Q: What is this target, and what is the starting binder?
Target, an anti-sigma factor antagonist from Eubacteriales Family XIII. Incertae Sedis: MSLKIQSKFNEELEKWDFVAAGEVDISTAPQLRELLNGAYQEKKADILIHMDDLTYIDSTGLGVIIGAFGRMQENKNKITLINPKENIKKLLSITSLDRILCSEI
Starting antibody, VH then VL: VH: EVQLVQSGAEVKKPGASVKVSCKASGYTFTKHSISWVRQAPGQRLEWMGYILPKNGKTKYNEKFTGRVTITRDTSASTAYMELSSLRSEDTAVYYCARKIDDTGAPLGDAFAYWGQGTLVTVSS VL: DIQMTQSPSSLSASVGDRVTITCRASQDIRNFLNWYQQKPGKAPKLLLYYADDLESGVPSRFSGSGSGTDYTLTISSLQPEDFATYFCQQSYRYPLTFGGGTKVEIK

Computed backbone of the complex, before any changes:
């Protein structure tokens, strides 16, 4: 299983950009957790996660995102998932997370 | 066609100001920032700043501390860069540039589209 | 500011040669590194972005590699139209900064 995450603060939007490619599962979820927490600790801002090339995410991975979102509520910051593939969209819909984590794109 | 067309060459004296225009076409002007980049003869490129045309927000390279002003006219799809208190070392070709399309590359400020350049010569 | 150092500053090569140009950043730029080609009197042309992603319309003989602070542009088989100056640029942090360039000349 492999996961590639790229992250940078987007000065124009004043938000964090994350690009996730590959798969998030129990073996790769800690990487996602560390990068999300590290970014937010460096600068309190909204986070955009671009999922165009993310092929798989399970309950462990979703838990990492929900956990980060929960910690960001203190500053009313949001996490928004951008361009999830159809399988991930269905998972977000079934879990009702699409209402919290998806935006108008 | 994305095109960035700049105003023509300028000759200025030290202490004057210059304002270079950059007319954009082939895309929705308000959806992409415009950067200004200059190149003195034989020297490396230097990023000067950008403008977000939608709201007019700017960011400047502090090297130009208070001398550069970037503006836009959304009705004309045109960005402007004004450099004041000109010195001989400001002699350069000035470019406007726009980033690569943001599909699949949201993290970089890679400049895929460039104006033709405007030579500004500062001499007494 | 992140300083970008290119080497060599110039090189001579023949058509068909493999050419390698290096770019070093003063700190980790996490692959936010772009490459440009510039011919005399012309604006730069984007070749690669994010270290190794090829811009549309750029020939596949151009490739990028590297990570952290050290990055490489490779031209696998130099063509007559490739004689130009090449610049790297980091897009990790503002101000955006460029390398000093590498001039590729006919041997």
């Amino acid at each position: 299983m492999s996961l590639k995450i790229q992250s940078k603060f987007n000065e124009e939007l004043e938000k964090w950009d994350f690009v996730a490619a590959g798969e998030v599962d129990i073996s790769t979820a800690p990487q996602l957790r560390e990068l999300l927490n590290g970014a937010y600790q460096e600068k309190k801002a909204d986070i955009l996660i671009h999922m165009d090339d993310l092929t798989y995410i399970d309950s462990t991975g979703l838990g990492v995102i929900i956990g980060a979102f929960g910690r960001m509520q203190e500053n009313k910051n949001k996490i928004t998932l951008i361009n999830p593939k159809e399988n991930i969209k269905k998972l977000l819909s079934i879990t009702s997370l699409d209402r919290i984590l998806c935006s108008e794109i | 066609e994305v095109q960035l067309v700049q105003s023509g060459a300028e000759v200025k004296k030290p202490g004057a100001s210059v304002k270079v225009s950059c007319k954009a076409s082939g895309y929705t002007f308000t959806k992409h920032s415009i950067s200004w980049v200059r190149q003195a003869p034989g020297q490396r490129l230097e990023w000067m700043g950008y403008i977000l045309p939608k709201n007019g927000k700017t960011k400047y390279n502090e090297k130009f501390t208070g001398r550069v002003t970037i503006t836009r006219d959304t009705s004309a799809s045109t960005a402007y860069m004004e450099l004041s208190s000109l010195r001989s070392e400001d002699t350069a070709v000035y470019y406007c540039a726009r980033k690569i399309d943001d599909t699949g590359a949201p993290l970089g400020d890679a400049f895929a589209y460039w104006g033709q350049g405007t030579l500004v010569t500062v001499s007494s | 500011d992140i300083q970008m150092t290119q080497s060599p500053s110039s090189l001579s090569a023949s058509v068909g040669d493999r050419v390698t140009i290096t770019c070093r950043a003063s700190q980790d730029i996490r692959n936010f590194l772009n490459w440009y080609q510039q011919k005399p009197g012309k604006a730069p042309k984007l070749l690669l972005y994010y270290a190794d992603d090829l811009e549309s319309g750029v020939p596949s003989r151009f490739s990028g590699s590297g990570s952290g602070t050290d990055y490489t542009l490779t031209i696998s088989s130099l063509q007559p139209e490739d004689f130009a100056t090449y610049f790297c640029q980091q897009s990790y942090r503002y101000p955006l900064t460029f390398g000093g360039g590498t001039k590729v000349e006919i041997k």

A: Proteins of this family bind an anti-sigma factor and so free the sigma factor it holds; the sequence here may be one domain of a longer protein. The binder is an antibody Fv. Its residues carry the prefix H: or L: and are counted straight along each chain, while residues without a prefix belong to the target.

Q: Which part of the target does the binder face?

A: Mostly a strand running from K4 to K8, with W16, D17, V19 and A21 on neighbouring strands. Around them lie acidic residues: E11, E12, D52 and D53 in loops and E42 in a helix. H50 is close by too. So the site mixes a greasy patch with both signs of charge.

Q: How does the starting binder sit there?

A: In CDR-H3, H:P106 rests on V19, and H:L107 covers Q6, D17 and V19 while its backbone hydrogen-bonds to K8. From the light chain, L:F32 in CDR-L1 lies against S7 and K8, L:Y50 in CDR-L2 against Q6, and L:Y92 in CDR-L3 against K8. The backbone of L:S91, also in CDR-L3, bonds to K8. All of this, like every outcome discussed below, comes from computer models; nothing has been checked at the bench.

Q: Start with H:P106->Y/L:F32->D, one edit in CDR-H3 and one in CDR-L1. Would this variant hurt the binder's grip on the target?

A: Yes, it is predicted to weaken binding, so the parent sequence stays as it was. H:P106 had V19 to lean on, but H:Y106 only grazes Q6. L:F32 covered S7 and K8, and L:D32 holds nothing steadily. H:K57 gains a hydrogen bond to the backbone of E11, yet H:L107 loses its backbone bond to K8. A likely factor is that a small charged side chain cannot replace the broad ring of L:F32, though the two edits are not separated.

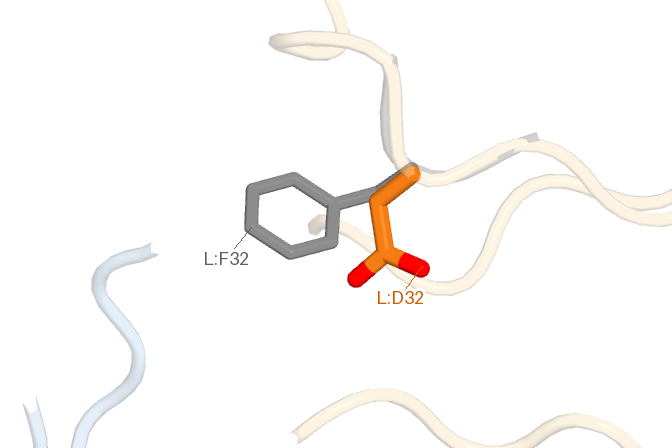
L:F32->D with the old binder laid onto the new pose, old side chain gray and new one orange; no target residue, which would be blue, is close enough to be drawn. In every panel, a dashed line is a polar contact in that particular model; the discussion ignores those that don't recur across predictions.

Q: Next, H:Y50->H/H:P106->R, in CDR-H2 and CDR-H3. Would ordering it give a better binder than the parent sequence?

A: Yes, a better binder is predicted, and both edits join the parent sequence. The edited positions themselves don't show why. H:H50 brushes E12 just as H:Y50 did, and H:R106 gives up V19 for a light touch on Q6. The visible gains are in the light chain: L:R30 hydrogen-bonds to S7, and the backbone of L:Y94 bonds to E11. Which edit matters more is unknown.

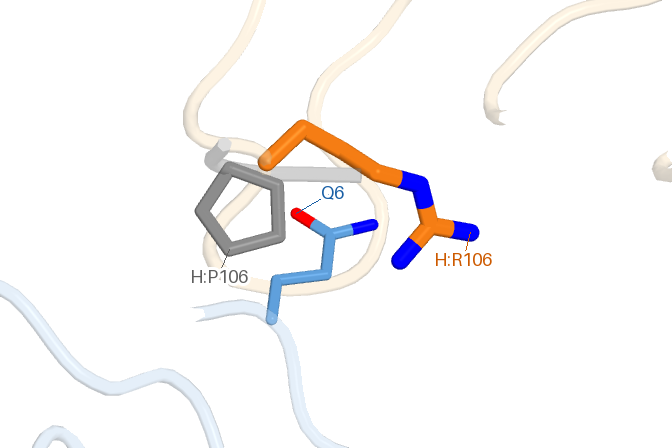
H:P106->R with the old binder laid onto the new pose, near the target's Q6.

Q: If H:R106->H/L:Y50->T were made, would it lose grip on the target?

A: Yes, its grip is predicted to loosen, and the parent sequence is kept. H:H106 touches Q6 and V19 only lightly, much as H:R106 touched Q6. The clearer change is at L:50, where the tyrosine lay on Q6 and hydrogen-bonded to the backbone of I5. L:T50 merely grazes Q6, probably because it is too small to cover it. The backbone bond from L:Y94 to E11 goes as well.

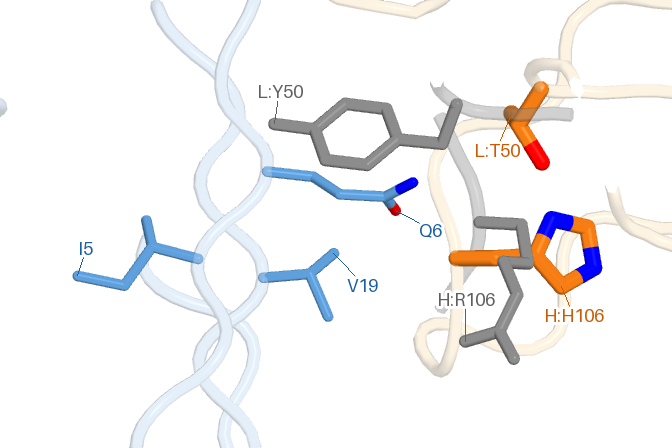
H:R106->H and L:Y50->T, with the target's I5, Q6 and V19.

Q: In which direction does L:F32->M push binding?

A: Sharply downward, by prediction, so the parent sequence is unchanged. L:F32 spans Q6, S7 and K8. With methionine there, the model no longer settles on a trustworthy pose, so there are no new contacts to read. Methionine is greasy too, which suggests that the flat aromatic ring matters here, beyond simple oiliness.

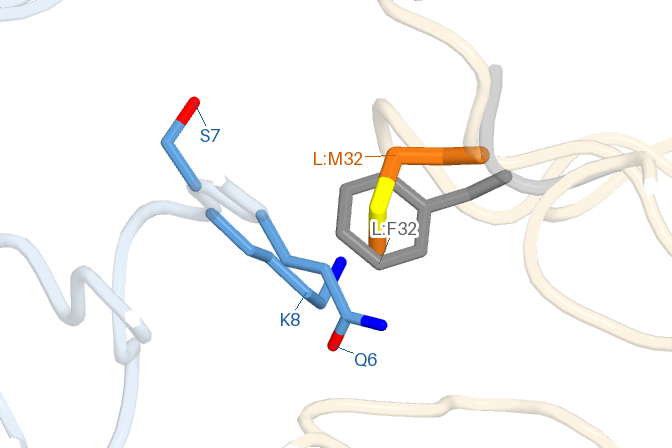
L:F32->M, with the target's Q6, S7 and K8.

Q: H:G104->W puts the largest side chain where CDR-H3 had none. Would this variant hurt the binder's grip?

A: No, it is predicted to improve it, and the edit enters the parent sequence. H:G104 held no steady contact. H:W104 spreads over K4, I5, Q6, V19 and A21, and its backbone bonds to Q6 and D53. Next to it, H:T103 now meets D52 and hydrogen-bonds to D53. There are costs: L:R30 loses a salt bridge with E42, and L:Y94 its backbone bond to E11. The broad aromatic surface over the greasy patch plausibly outweighs them.

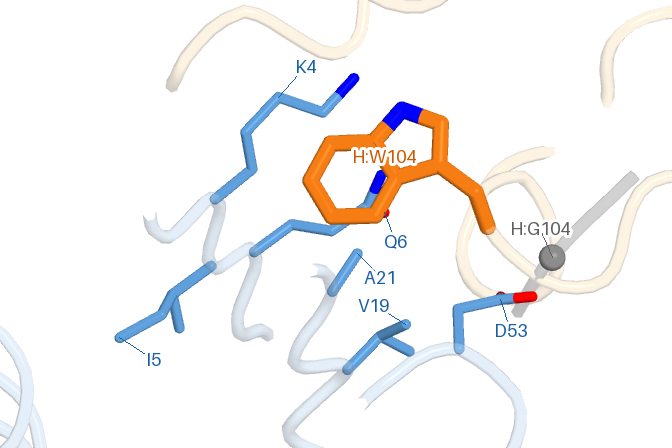
H:G104->W, with the target's K4, I5, Q6, V19, A21 and D53.

Q: Would ordering H:K59->L/H:L107->E give a better binder than the parent sequence?

A: No, a much worse binder is predicted, and the parent sequence stands. H:59, in CDR-H2, only skims E12 before and after. H:L107 covers Q6, S7, K8, D17 and V19. H:E107 keeps the backbone bond to K8 but reaches only D17 and V19, with its negative charge close to that of D17. That repulsion is a likely part of the loss, though H:K59->L came along with it.

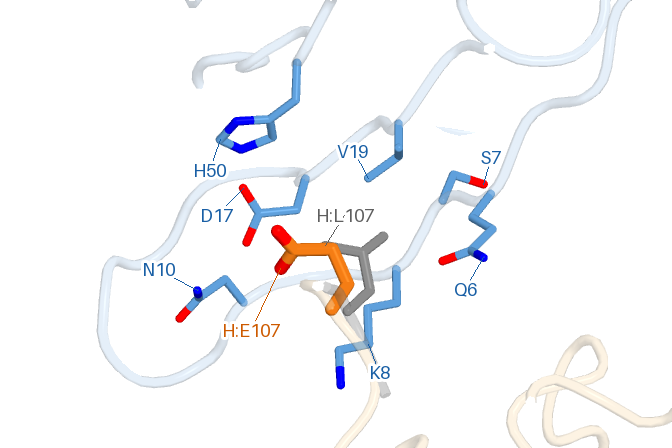
H:L107->E, with the target's Q6, S7, K8, N10, D17, V19 and H50.

Q: If L:Y50->F/L:Y92->K were made, would it lose grip on the target?

A: Yes, its grip is predicted to loosen badly, so neither edit is kept. L:F50 still lies on Q6, as L:Y50 did. L:Y92 rested on K8, which L:K92 hardly meets, perhaps because two positive charges repel. H:R106 gains a hydrogen bond to H50, but H:W104 slips off V19 and L:R30 loses its bond to S7. The two edits cannot be told apart.

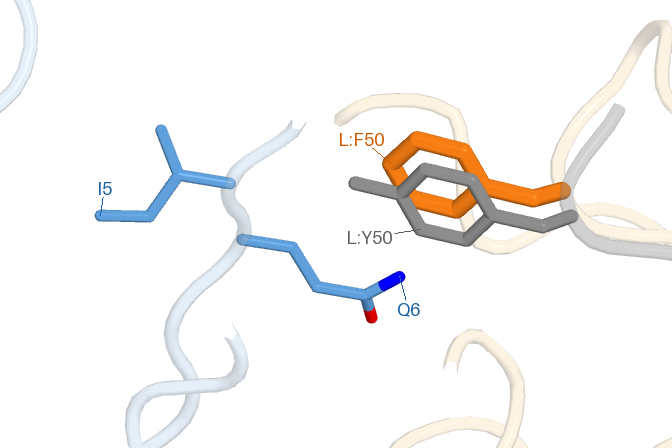
L:Y50->F, with the target's I5 and Q6.

Q: In which direction does H:L107->N/L:Y92->Q push binding?

A: Downward, according to the models, and the parent sequence remains. H:N107 finds polar partners, hydrogen-bonding to Q6 and to the backbone of D17, and it keeps its backbone bond to K8. It gives up most of the leucine's greasy cover, including V19. L:Q92 only skims K8, where L:Y92 lay against it. The new hydrogen bonds apparently don't repay the lost surface.

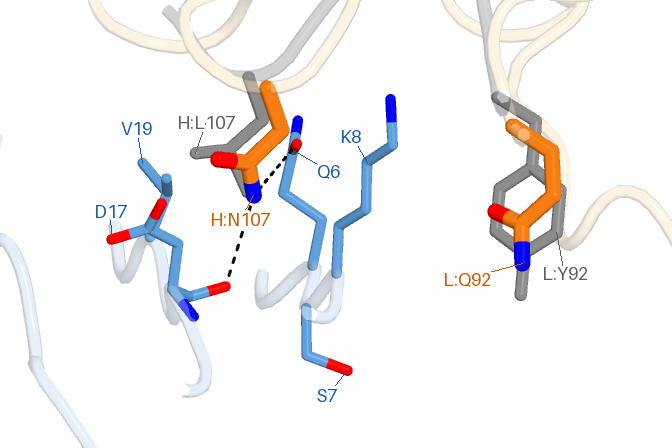
H:L107->N and L:Y92->Q, with the target's Q6, S7, K8, D17 and V19.

Q: Would the L:R30->G/L:Y50->W variant hurt the binder's grip on the target?

A: Yes, it is predicted to weaken binding greatly, and the parent sequence is retained. L:R30 hydrogen-bonds to S7; L:G30 has only a backbone bond to Q6. L:W50 covers Q6 as the tyrosine did, yet the whole binder shifts. H:T103 leaves D52 and D53 for H50, and H:W104 loses I5. New contacts to E12 and E14 don't make up for this. The extra bulk of tryptophan may contribute to the shift, but so may the lost arginine.

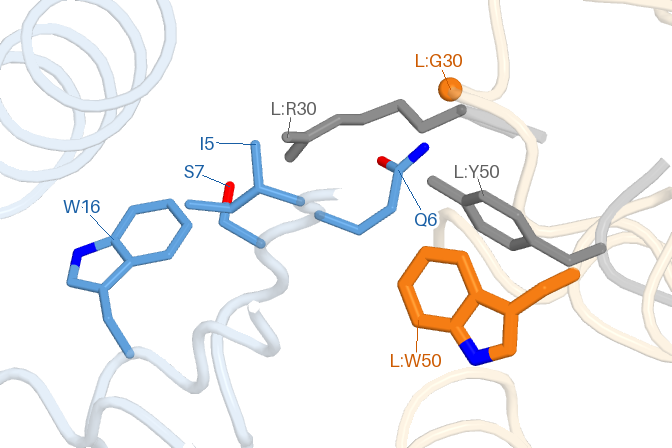
L:Y50->W and L:R30->G, with the target's I5, Q6, S7 and W16.

Q: Would ordering H:W104->Y/H:L107->T give a better binder than the parent sequence?

A: No, a far worse one is predicted, and both edits are dropped. H:Y104 still covers K4, Q6 and A21 but misses I5 and V19, and its backbone bond to D53 is gone. H:T107 hydrogen-bonds to Q6 and touches D17 and V19, without the leucine's reach over Q6, S7 and K8. Both replacements are smaller, which probably leaves the greasy patch less well covered.

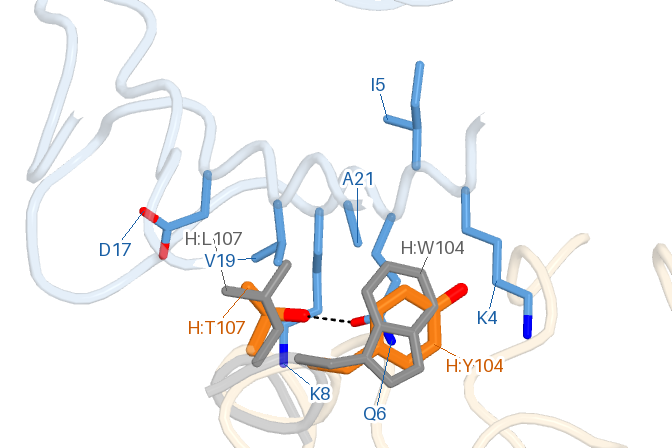
H:W104->Y and H:L107->T, with the target's K4, I5, Q6, K8, D17, V19 and A21.

Q: H:L52->I/H:G108->S are modest changes in CDR-H2 and CDR-H3. If they were made, would the binder lose grip?

A: No, its grip is predicted to tighten, and both edits pass into the parent sequence. Their own contacts are slight: H:I52 grazes E12, and H:S108 grazes Q6 where H:G108 grazed K8. More happens nearby. H:H50 hydrogen-bonds to E12, H:D109 forms a salt bridge with K8, and the backbone of L:Y94 bonds to E11, while L:D53 loses its salt bridge with K4. The edits may help indirectly, but neither can be credited alone.

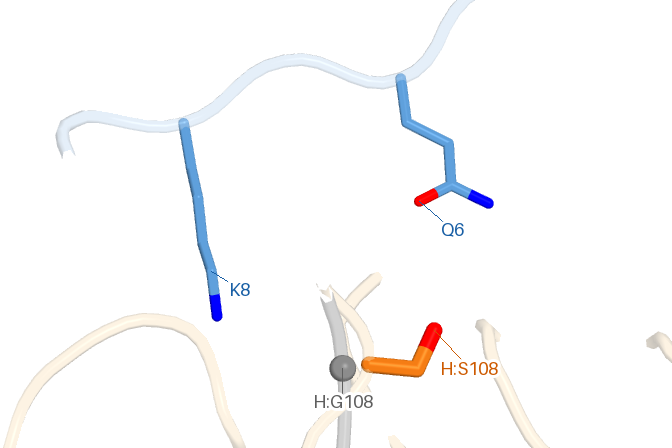
H:G108->S, with the target's Q6 and K8.

Q: In which direction does H:I100->G/H:T103->S push binding?

A: Downward, by prediction, so the parent sequence holds. H:I100 touches nothing on the target, and neither does H:G100. H:T103 rests on D52 and hydrogen-bonds to D53; H:S103 turns up against V19 instead. H:W104 loses its backbone bonds to Q6 and D53, and H:H50 its bond to E12. This pair alone doesn't say which edit is to blame.

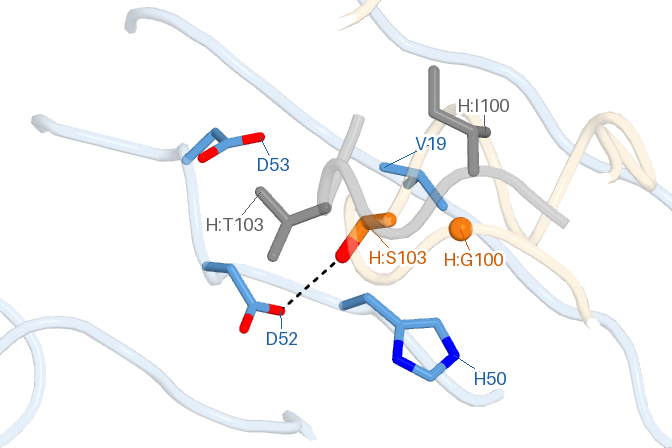
H:T103->S and H:I100->G, with the target's V19, H50, D52 and D53.

Q: Would the L:R30->Y/L:S91->Y variant hurt the binder's grip?

A: Yes, weaker binding is predicted, and the parent sequence is untouched. L:R30 hydrogen-bonds to S7, side chain and backbone alike. L:Y30 instead meets E34 and L35, because the binder has moved. L:Y91 lies on Q6 and hydrogen-bonds to it, replacing the backbone bond that L:S91 made to K8. H:T103 loses D52 and D53, and H:H50 loses E12. Two bulky rings may be more than this snug edge can take, though their effects aren't separated.

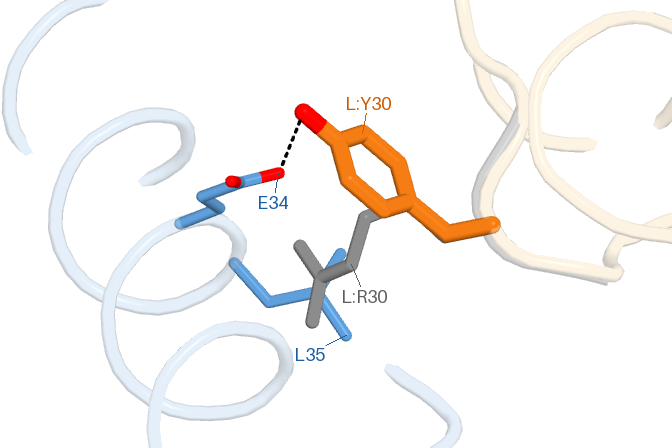
L:R30->Y with the old binder laid onto the new pose, near the target's E34 and L35.

Q: Would ordering H:W104->Q give a better binder than the parent sequence?

A: No, a far worse binder is predicted, and the tryptophan stays. As a single edit, this one is easy to read. H:W104 covers K4, I5, Q6, V19 and A21; H:Q104 keeps only a backbone bond to Q6. New salt bridges form elsewhere, from H:K59 to E11, L:D53 to K4 and L:R93 to E42, but they don't rescue the ranking. A polar side chain is presumably a poor cover for this greasy patch.

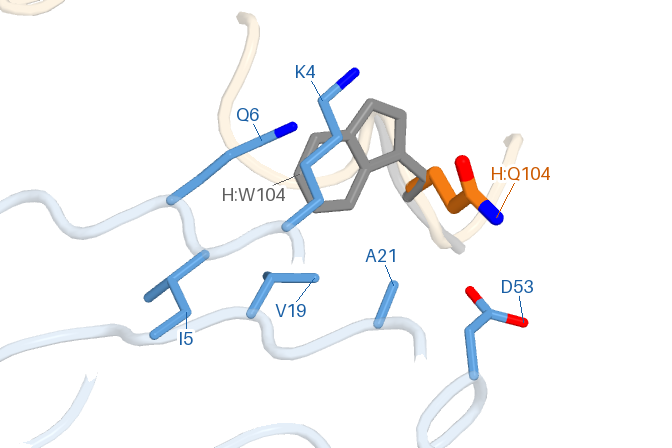
H:W104->Q, with the target's K4, I5, Q6, V19, A21 and D53.

Q: If H:I100->G were made by itself, would it lose grip on the target?

A: Yes, its grip is predicted to loosen, and the parent sequence is kept. Neither residue touches the target, so the effect must be indirect. H:W104 loses A21 and its backbone bond to Q6, and H:T103 its bond to D53. Glycine is more flexible than isoleucine, so the loop may hold its shape less well. This edit is therefore enough to do harm without H:T103->S, whose own effect stays open.

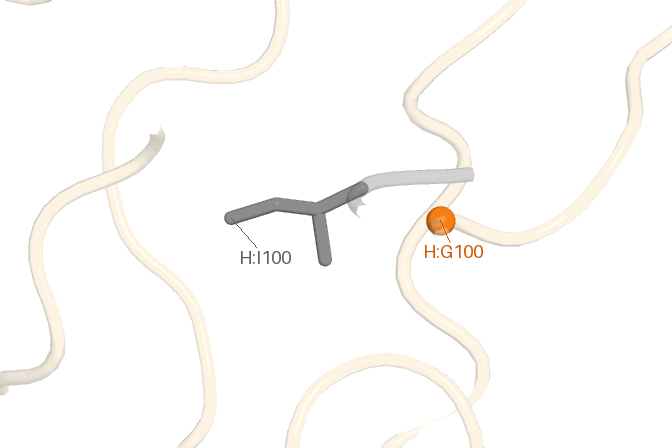
H:I100->G, with no target residue close enough to be drawn.

Q: In which direction does H:K57->M/H:L107->R push binding?

A: Steeply downward, in the models, so the parent sequence is unaltered. H:57 has no steady contact either way. H:R107 forms a salt bridge with D17 and a hydrogen bond to H50, and keeps its backbone bond to K8, but it no longer covers Q6, S7 or V19. H:T103 also loses its bond to D53. Even a well-matched charge seems a poor trade for the leucine's greasy cover, with the caveat that H:K57->M was present.

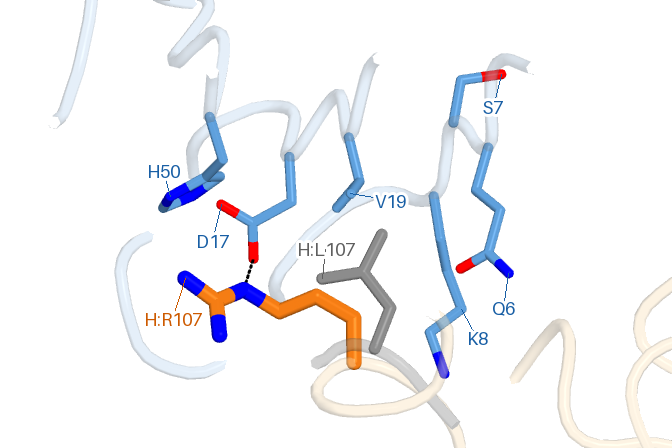
H:L107->R, with the target's Q6, S7, K8, D17, V19 and H50.

Q: Would the L:S91->K variant hurt the binder's grip on the target?

A: Yes, it is predicted to weaken binding, and the serine is kept. The backbone bond to K8 survives, but the new lysine puts its positive charge near that of K8. H:D109 loses its salt bridge with K8, while L:Y94 gains a hydrogen bond to E12. Repulsion between the two lysines is the likely cause.

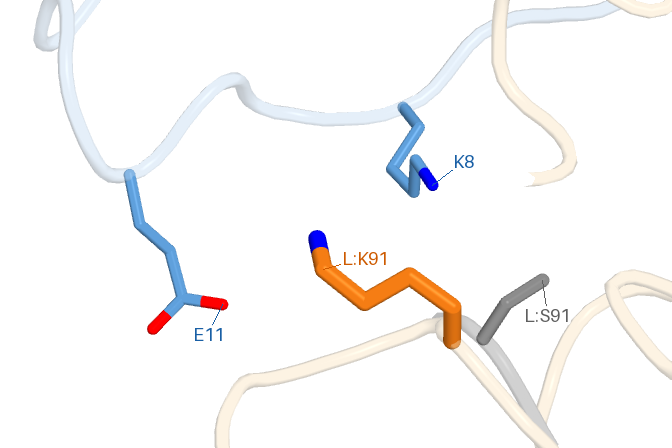
L:S91->K, with the target's K8 and E11.

Q: Would ordering H:W104->K/H:R106->P give a better binder than the parent sequence?

A: No, a far worse binder is predicted, and the parent sequence stands. H:K104 holds nothing steadily, so the cover from K4 to A21 is gone. H:R106 lay against V19 and H50; H:P106 meets Q6 and V19. H:T103 loses D52 and D53, and new light-chain bonds to E42 don't compensate. Losing the tryptophan's broad surface probably matters most, though the edits came together.

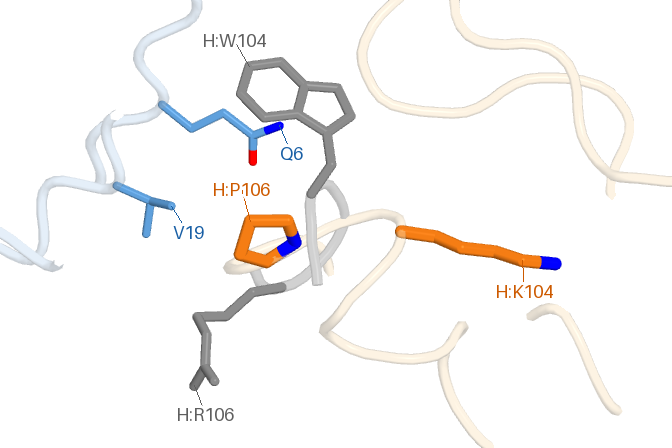
H:W104->K and H:R106->P with the old binder laid onto the new pose, near the target's Q6 and V19.

Q: Which design comes out best overall?

A: The parent sequence as it now stands, with H:Y50->H, H:L52->I, H:G104->W, H:P106->R and H:G108->S. It is predicted to be far better than the starting antibody, and its modelled interface is a confident one.
Best design, VH then VL: VH: EVQLVQSGAEVKKPGASVKVSCKASGYTFTKHSISWVRQAPGQRLEWMGHIIPKNGKTKYNEKFTGRVTITRDTSASTAYMELSSLRSEDTAVYYCARKIDDTWARLSDAFAYWGQGTLVTVSS VL: DIQMTQSPSSLSASVGDRVTITCRASQDIRNFLNWYQQKPGKAPKLLLYYADDLESGVPSRFSGSGSGTDYTLTISSLQPEDFATYFCQQSYRYPLTFGGGTKVEIK

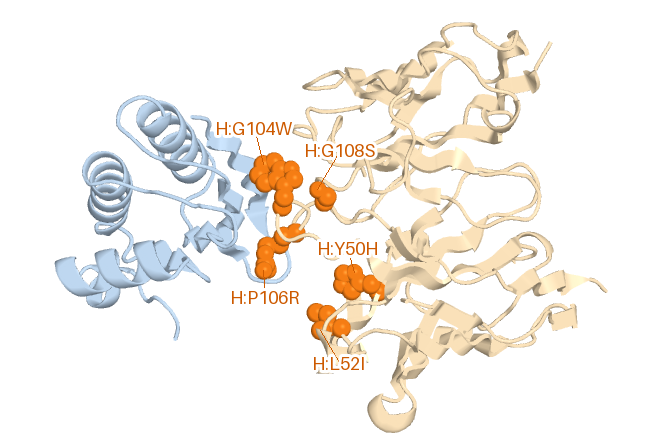
The whole final complex, target pale blue and binder pale orange, with the side chains that differ from the start as orange spheres.

Q: What, then, does this target want from a binder?

A: The predictions favor a greasy, aromatic centre framed by well-placed polar contacts. H:104 wants tryptophan, lying over K4, I5, Q6, V19 and A21. Glutamine fails there by itself, and tyrosine and lysine fail in company. H:107 wants leucine: acidic, basic and small polar replacements all rank lower, though always beside another edit. At L:32 the ring of phenylalanine fits Q6, S7 and K8, and methionine alone is not enough.

Q: And the positions around that centre?

A: Tyrosine is favored at L:50 over Q6 and at L:92 over K8, but every alternative there was paired with another edit. L:91 is best left as a small serine beside K8, since lysine alone costs binding. L:30 favors arginine, bonded to S7, and H:106 favors arginine too, both with the same doubt about paired edits. H:I100 deserves keeping although it touches nothing. The gains that came with H:H50, H:I52 and H:S108 can't be assigned to single edits.

Q: What should a designer avoid?

A: Positive charge beside K8, negative charge beside D17, and trading greasy cover over V19 and its neighbours for a few new hydrogen bonds or salt bridges. In these predictions, such polar gains don't make up for losing the centre.